# Substitutions in a helical minibinder against a bacterial thioesterase-superfamily protein

The target is a bacterial protein of the thioesterase superfamily, or possibly one domain of it. The binding site lies across several β-strands and their neighbouring loops, where nonpolar and charged side chains are interspersed.

Target sequence: MTLQPGLTGTATLVVAEADTALFLGSGDVPVLATPKVVLLAEQAAVSACDGHLPEGRTTVGYRVQLDHLAPTATGGSVTAEATLRTIEGRRLTFVVSVKDHRGLVAAGRLTRVVVERDRFLGNAGGE

The binder has 68 residues and lays two helices against this surface.

Starting design: DEEHEEYVREMSKKYISVLRFALEEMPEVAKEAEEGADLESAAKVFSALLRIYLDTAESYRKFLKRSQ

Computed backbone of the complex, before any changes:
């Protein structure tokens, strides 16, 4: 399988109390936390690559450039969509959006890097 | 009041930043297609950016309406 621009992935979350800024400690308001929005967008990007990477390869996070524009209450359903925009060597740039029933929740870019999984893990544990 | 006006200005900067991102990226996709990039791939990327632009514009209009 081969990566190419235009690959798209999605991820969906129904906001639970455990997903809120209040619960996670990233704020004191019971709405979907920004770290969870970032996670959902990254999950969409991982989904876009699924089945398109050589055996032994994976992607790791590199840079997040998202604007979180609107709050989502508990019980709300949010969907992230990530579309592969650019491949520069091992660097993958995705354009991303996150929406709920009211409209746009977040948008921007994610960058991930293709790595050899075993070598990358060795570097994290290495000296 | 002054606190509300400042909030509206700061949020507007965010909406405008997303709009600019989409508007600036779309011509680059089109140029790549003209220069020989795969047309189906280019169309998918362009479509995603156009959707982001349109959704952001609608959300911004709604935000401004809610804010007076």
């Amino acid at each position: 399988m081969t990566l190419q621009p235009g690959l798209t992935g999605t991820a969906t979350l129904v906001v639970a109390e455990a997903d809120t800024a209040l619960f996670l400690g990233s704020g004191d308001v019971p709405v979907l936390a920004t770290p969870k929005v970032v996670l959902l967008a990254e999950q969409a990007a991982v989904s876009a690559c699924d089945g398109h990477l050589p055996e032994g390869r994976t992607t790791v996070g590199y840079r997040v450039q998202l604007d979180h524009l609107a709050p989502t209450a508990t019980g709300g359903s949010v969907t992230a969509e990530a579309t592969l925009r650019t491949i520069e060597g091992r660097r993958l740039t995705f354009v991303v959006s996150v929406k709920d029933h009211r409209g746009l929740v977040a948008a921007g870019r994610l960058t991930r890097v293709v790595v050899e999984r075993d070598r990358f893990l060795g570097n994290a544990g290495g000296e | 009041d002054e606190e509300h006006e400042e909030y509206v200005r700061e949020m507007s900067k965010k909406y405008i930043s997303v709009l600019r991102f989409a508007l600036e990226e779309m011509p680059e996709v089109a140029k790549e297609a003209e220069e020989g990039a795969d047309l189906e791939s280019a169309a998918k990327v362009f479509s995603a950016l156009l959707r982001i632009y349109l959704d952001t514009a609608e959300s911004y209009r709604k935000f401004l309406k809610r804010s007076q």

All structures and binding outcomes here are computational predictions, not experimental measurements. Each trial is built on the best design so far and compared with it. Substitutions always belong to the binder, and target residues are labelled as such.

## Trial 1: A43G/A57L

A43 and A57 sit in helix 2, neither in steady contact with the target. Changing them to glycine and leucine is expected to enhance affinity, and both substitutions are carried forward. The new residues make no lasting contact either, so the contacts do not explain the gain.

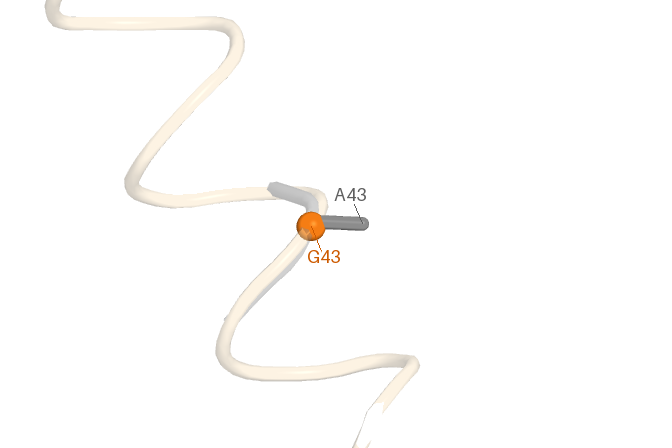
A43G with no target residue near enough to draw; close-ups show the old side chain in gray, the new one in orange and any target residues in blue. Dashes in these pictures mark polar contacts in a single prediction; a bond that most other predictions lack is treated as absent in the text.

## Trial 2: V29Q/A48Y/D55Q

V29 in helix 1 rests against target R85. In helix 2, A48 lies on target T83 and D55 forms a salt bridge with target K99. The modelled interface deteriorates sharply, and the variant is dropped. It cannot be placed reliably on the target. A lost charge pair or crowding by tyrosine could be responsible, but the three effects cannot be separated.

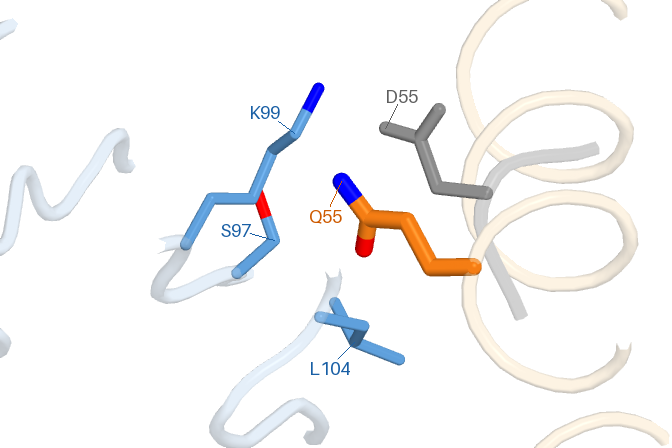
D55Q overlaid on the earlier design's pose, with target S97, K99 and L104.

## Trial 3: M11I/F21Y/E25W/R66E

In helix 1, M11 touches target L69, F21 covers target V95, G108 and R109, and E25 pairs with target R85 and R109. R66 in helix 2 lies near the like-charged target R102. This set is expected to reduce affinity greatly and is discarded.

I11 loses its contact, Y21 hydrogen-bonds to the backbone of target G108, W25 leans on target V95 and R109, and E66 pairs with target R102. Binder E28 also picks up target R85. These additions apparently cannot make up for the E25 salt bridges and the original nonpolar fit.

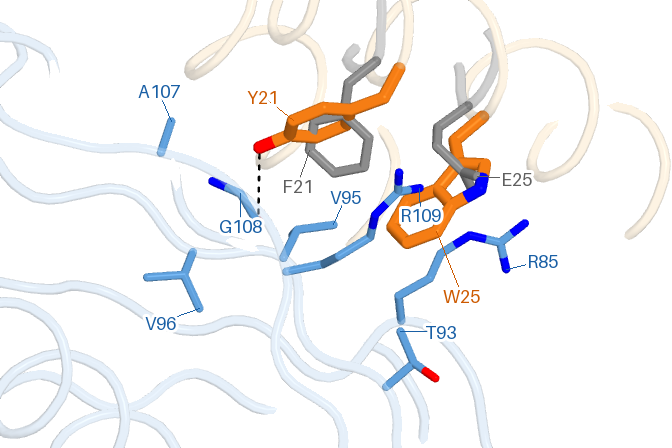
F21Y and E25W among target residues including R85, V95, G108 and R109.

## Trial 4: M11Q/V45N

Amides replace two nonpolar residues: M11, against target L69, and V45 in helix 2, against target P5. The modelled interface deteriorates, so neither is kept. Q11 hydrogen-bonds to the backbone of target L69, while N45 bonds to that of target L84 and touches target R85. Polar groups must shed water to enter an interface, and these bonds may not repay that cost.

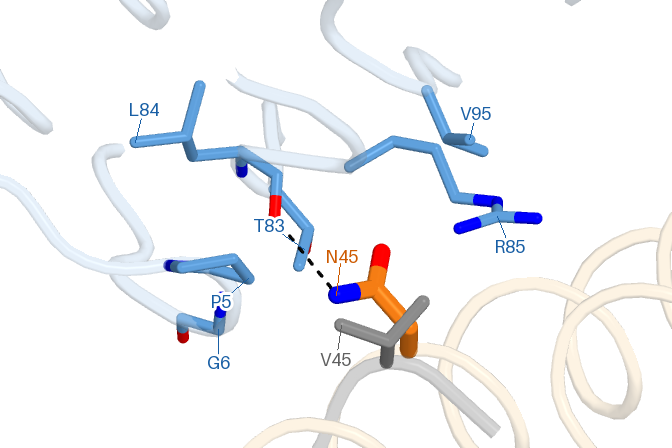
V45N with nearby target residues including P5, L84 and R85.

## Trial 5: D38P/S41D/G43A/R66A

S41 in helix 2 touches target P5 and hydrogen-bonds to its backbone, and R66 is close to target R102. G43 and the loop residue D38 have no regular partner on the target. Predicted affinity is essentially unchanged, and the best design so far stands.

D41 lies against target Q4 and P5 without the hydrogen bond, and A66 removes the like-charge pairing. P38 and A43 stay out of the interface. The effects may be small, or they may cancel.

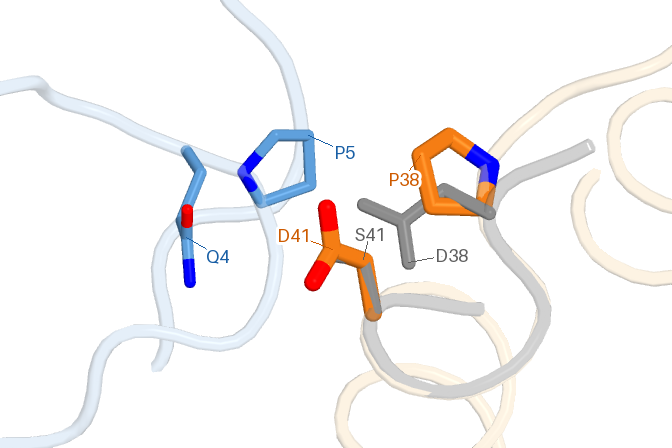
S41D and D38P, shown with target Q4 and P5.

## Trial 6: F21I/E28D/K62R

F21 spans target V95, G108 and R109, whereas E28 in helix 1 only grazes target R85, as K62 in helix 2 does target R102. The modelled interface holds about level, and the set is not adopted. I21 no longer reaches target V95, while R62 hydrogen-bonds to the backbone of target R102. A gain at one site could be masking a loss at the other.

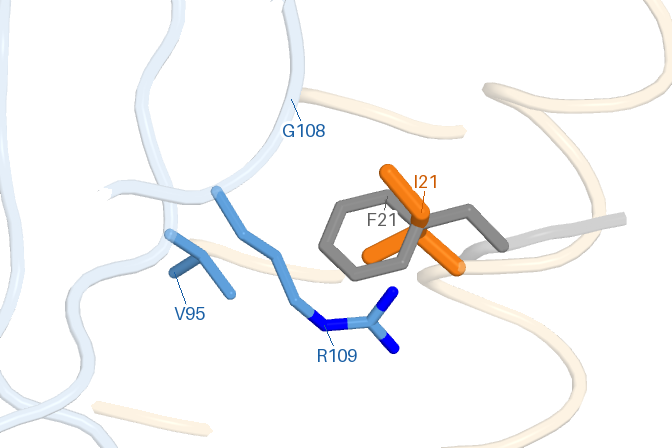
F21I beside target V95, G108 and R109.

## Trial 7: E25S/V29Q/S41L/D55W

E25 bridges target R85 and R109, V29 touches target R85, S41 bonds to target P5, and D55 pairs with target K99. Replacing all four is expected to reduce affinity severely, and none of the changes is retained. No dependable binding arrangement emerges. Removing acids from both helices, opposite basic target residues, is a plausible cause.

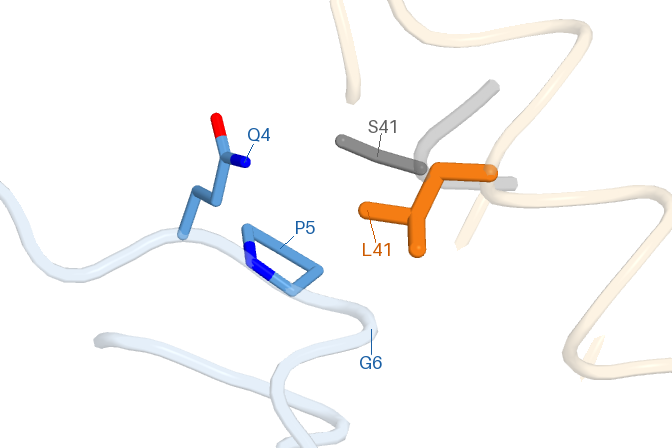
S41L superimposed on the earlier design's pose, near target Q4, P5 and G6.

## Trial 8: K14L/E34A/R61G

K14 in helix 1 lies against target L69. E34 in the same helix and R61 in helix 2 make no persistent contact. The modelled interface improves, and this variant becomes the best design so far. L14 only brushes target D67 and L69, and A34 and G61 remain outside the interface, so no new contact clearly accounts for the result.

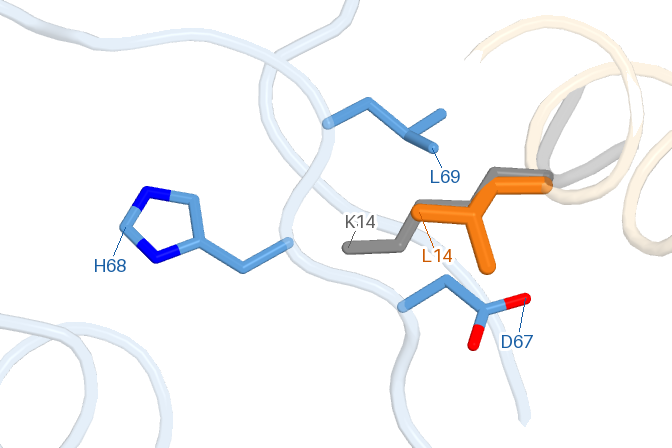
K14L next to target D67, H68 and L69.

## Trial 9: M11Q/S41Q

Glutamine replaces both M11, which rests on target L69, and S41, which bonds to the backbone of target P5. Expected affinity stays about the same, and the pair is left behind. Q11 again bonds to the backbone of target L69, and Q41 lies along target Q4 and P5. This apparent tolerance of M11Q points to V45N as the likelier liability in trial 4.

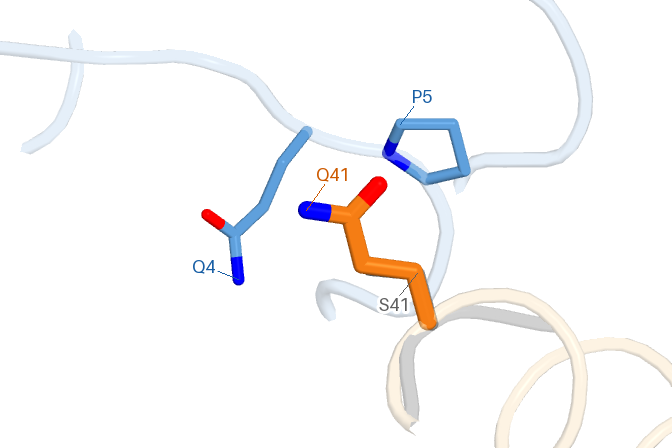
S41Q alongside target Q4 and P5.

## Trial 10: E28D/S41M/V45N

E28 makes glancing contact with target R85, S41 bonds to target P5, and V45 fits against target P5 and R85. The combination is expected to reduce affinity and is set aside.

D28 remains marginal, M41 stretches over target Q4, P5 and G6, and N45 again bonds to the backbone of target L84. A second loss involving V45N suggests that nonpolar packing suits this position better than a hydrogen bond does.

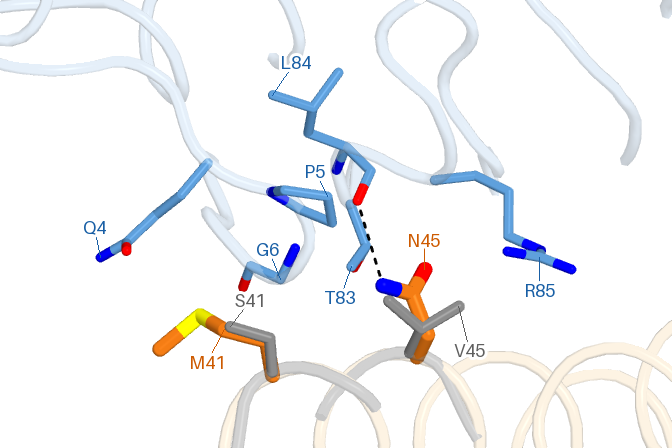
V45N and S41M with target residues including Q4, P5, G6, L84 and R85.

## Trial 11: D55F/S59E

One turn apart on helix 2, D55 pairs with target K99 and S59 hydrogen-bonds to the backbone of target L104. With both replaced, the modelled interface deteriorates badly, and the variant is abandoned. Its position on the target is too uncertain to assign contacts. Phenylalanine cannot form the salt bridge, and the longer, charged glutamate is a poor stand-in for a hydroxyl, so either could contribute.

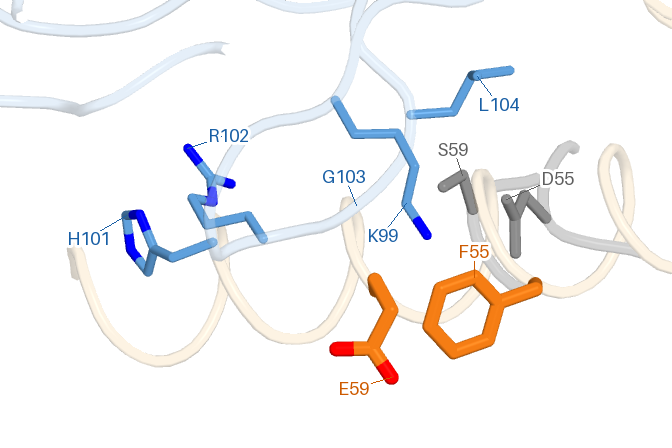
D55F and S59E placed on the earlier design's pose, with target residues including K99, R102 and L104.

## Trial 12: V18M/F21L

V18 in helix 1 meets target D67 and A107, and its neighbour F21 covers target V95, G108 and R109. These substitutions are expected to reduce affinity and are not kept. M18 extends to target G108, but L21 loses target V95, and binder I52 shifts from target S97 to V95. As in trial 6, an aliphatic residue seems to lack the ring's reach, although M18 may also be at fault.

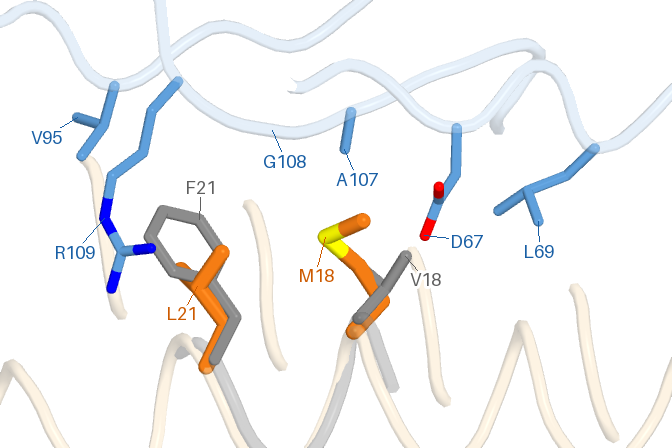
V18M and F21L facing target D67, L69, V95, A107, G108 and R109.

## Trial 13: K13R/D38P

Neither K13 in helix 1 nor D38 in the loop has a steady target contact. The modelled interface deteriorates drastically, and both substitutions are dropped. The variant has no reliable placement, which the contacts cannot explain. Proline might alter the turn between the helices, but D38P also appears in trial 5 without a net loss, so any such effect would depend on context.

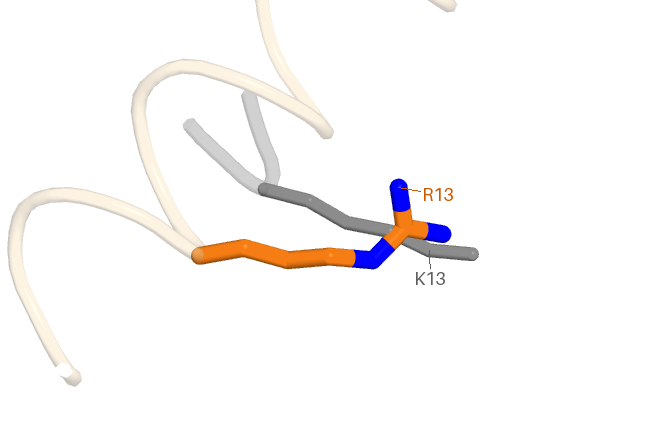
K13R overlaid on the earlier design's pose, with no target residue close enough to show.

## Trial 14: V18F/A48N

V18 sits against target D67 and A107, and A48 against target T83. Enlarging both is expected to reduce affinity, so the best design so far stays in place.

F18 reaches target V95, A107 and G108, and N48 hydrogen-bonds to target T83. Meanwhile, F21 loses target G108, E25 loses its bridge to target R109, and D55 no longer presses against target K99. The added bulk appears to displace useful contacts.

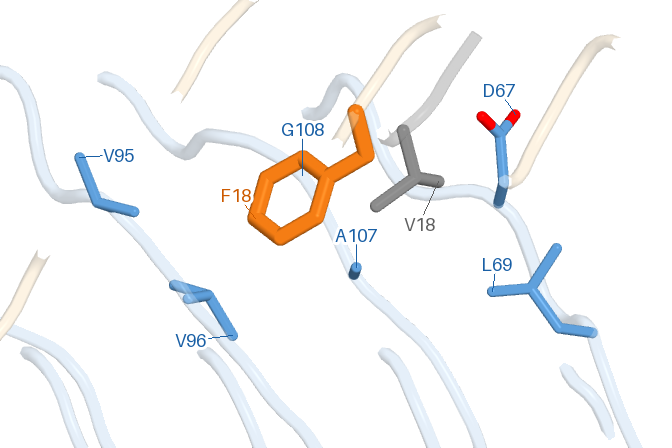
V18F amid target residues including D67, V95, A107 and G108.

## Trial 15: E5R/M11Q

E5, early in helix 1, lies outside the interface, while M11 touches target L69. The modelled interface is little changed, and neither substitution is taken up. R5 finds no partner, Q11 repeats its backbone bond to target L69, and binder S17 bonds to target D67. Position 11 seems to accept either long, flexible side chain.

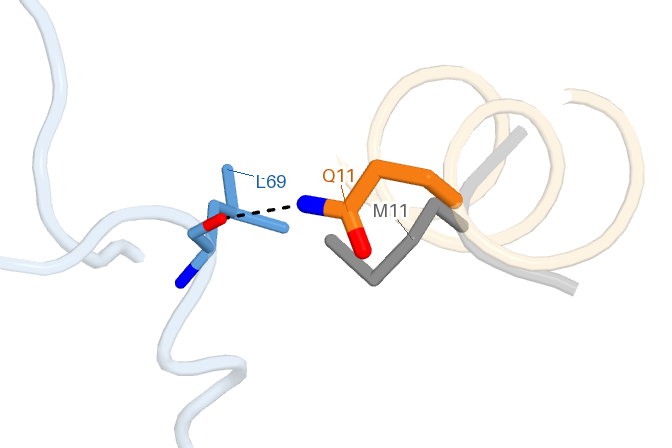
M11Q beside target L69.

## Trial 16: E25K/E28R/E32D

These glutamates run along one side of helix 1. E25 pairs with target R85 and R109, E32 pairs with target R85, and E28 just reaches the same arginine. The changes are expected to reduce affinity steeply and are discarded.

K25 now puts positive charge beside both arginines, R28 and D32 make no stable contact, and binder V29 loses target R85. Turning attraction into repulsion is the likely explanation.

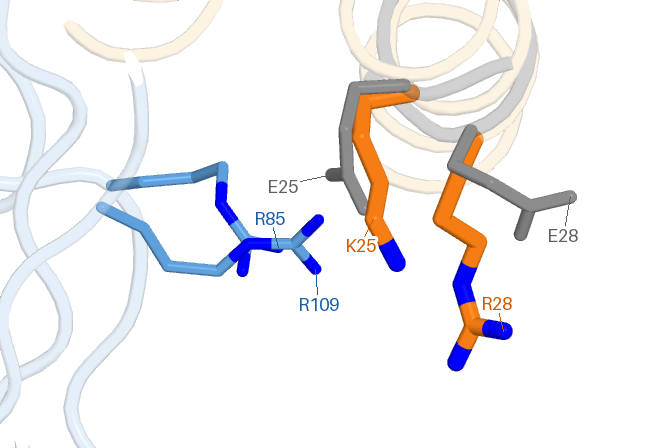
E25K and E28R opposite target R85 and R109.

## Trial 17: P27V/S41Q/T56A/R66A

P27 in helix 1 has no regular target contact. On helix 2, S41 bonds to target P5, T56 touches target L104, and R66 sits near target R102. The modelled interface improves, and all four substitutions are carried forward.

Q41 lies along target Q4 and P5, and A66 removes the like-charge pairing. A56 scarcely reaches target L104, which binder D55 now touches, and binder E25 settles against target R109. V27 makes no steady contact but may regularize the helix by replacing proline. S41Q and R66A each appear in earlier neutral variants, hinting at a role for P27V or T56A, though neither is isolated.

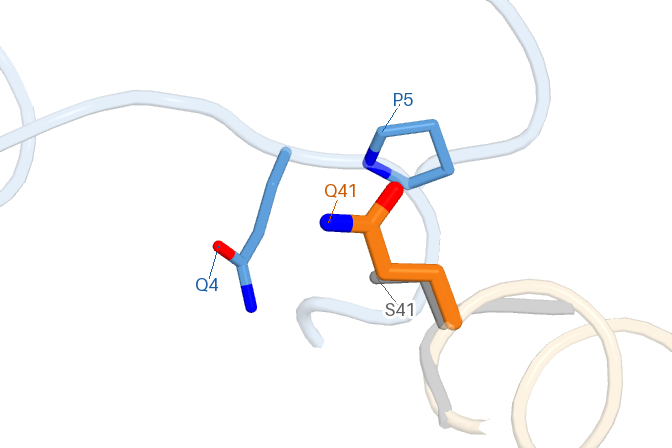
S41Q with target Q4 and P5.

## Trial 18: Y15F/V29E

In helix 1, Y15 rests on target L69 and V29 on target R85. This pair is expected to reduce affinity by a wide margin and is not retained. F15 keeps its contact and E29 adds a salt bridge to target R85, while binder E25 loses its packing against target R109. These shifts hardly explain so large a loss. Crowding of acids or the missing tyrosine hydroxyl might contribute.

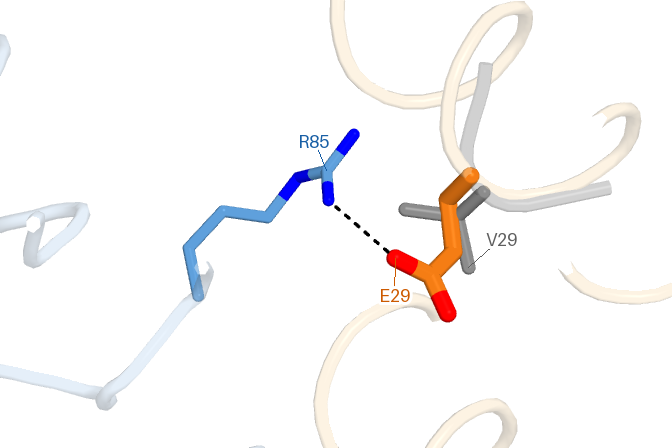
V29E next to target R85.

## Trial 19: Y15T/F21I/E28D

Y15 contacts target L69, F21 lies across target V95, G108 and R109, and E28 skims target R85. The modelled interface deteriorates markedly, and the variant is dropped.

T15 loses its contact, I21 only just reaches target R109, and D28 stays peripheral. Binder V18 also comes away from target D67 and L69. Since F21I/E28D is tolerated alongside K62R in trial 6, the likelier cause is Y15T, or the removal of both rings at once.

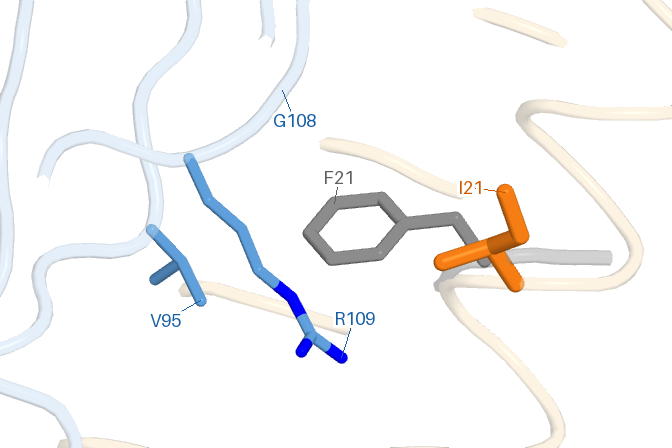
F21I with target V95, G108 and R109.

## The final design

The best design overall comes from trial 17. It combines A43G/A57L, K14L/E34A/R61G and P27V/S41Q/T56A/R66A, which together are expected to enhance affinity greatly over the start, and its interface is predicted with confidence.

Final sequence: DEEHEEYVREMSKLYISVLRFALEEMVEVAKEAAEGADLEQAGKVFSALLRIYLDALESYGKFLKASQ

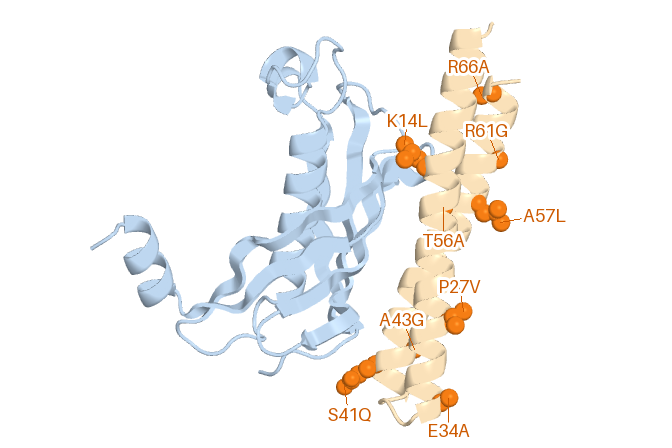
The final complex, with the target in pale blue, the binder in pale orange and side chains that differ from the start as orange spheres.

## What this target wants from a binder

The predictions favor a nonpolar ridge on helix 1, where binder M11, Y15, V18 and F21 cover target L69, V95, A107, G108 and R109. Aromatic rings appear to suit positions 15 and 21, and compact valine position 18. Further along, binder E25 and E32 supply negative charge to target R85, with E25 also reaching target R109 and nonpolar V29 between the two acids.

On helix 2, the favored pattern is valine at 45 against target P5 and R85, a small residue at 48 against target T83, an acid at 55 for target K99, and serine at 59 for the backbone of target L104. Binder L49, R51 and I52 meet target V95, E81 and S97, respectively, but are never varied. Position 41 accepts several polar side chains, and position 11 tolerates glutamine.

The predictions argue against removing or reversing the paired acids, stripping away the aromatic rings, adding bulk at 18 or 48, and placing asparagine at 45. An extra hydrogen bond or salt bridge often accompanies a poorer modelled interface, whereas the gains come from changes at or beyond its edge that preserve the central contacts. Because every trial combines substitutions, these preferences for individual positions remain inferences.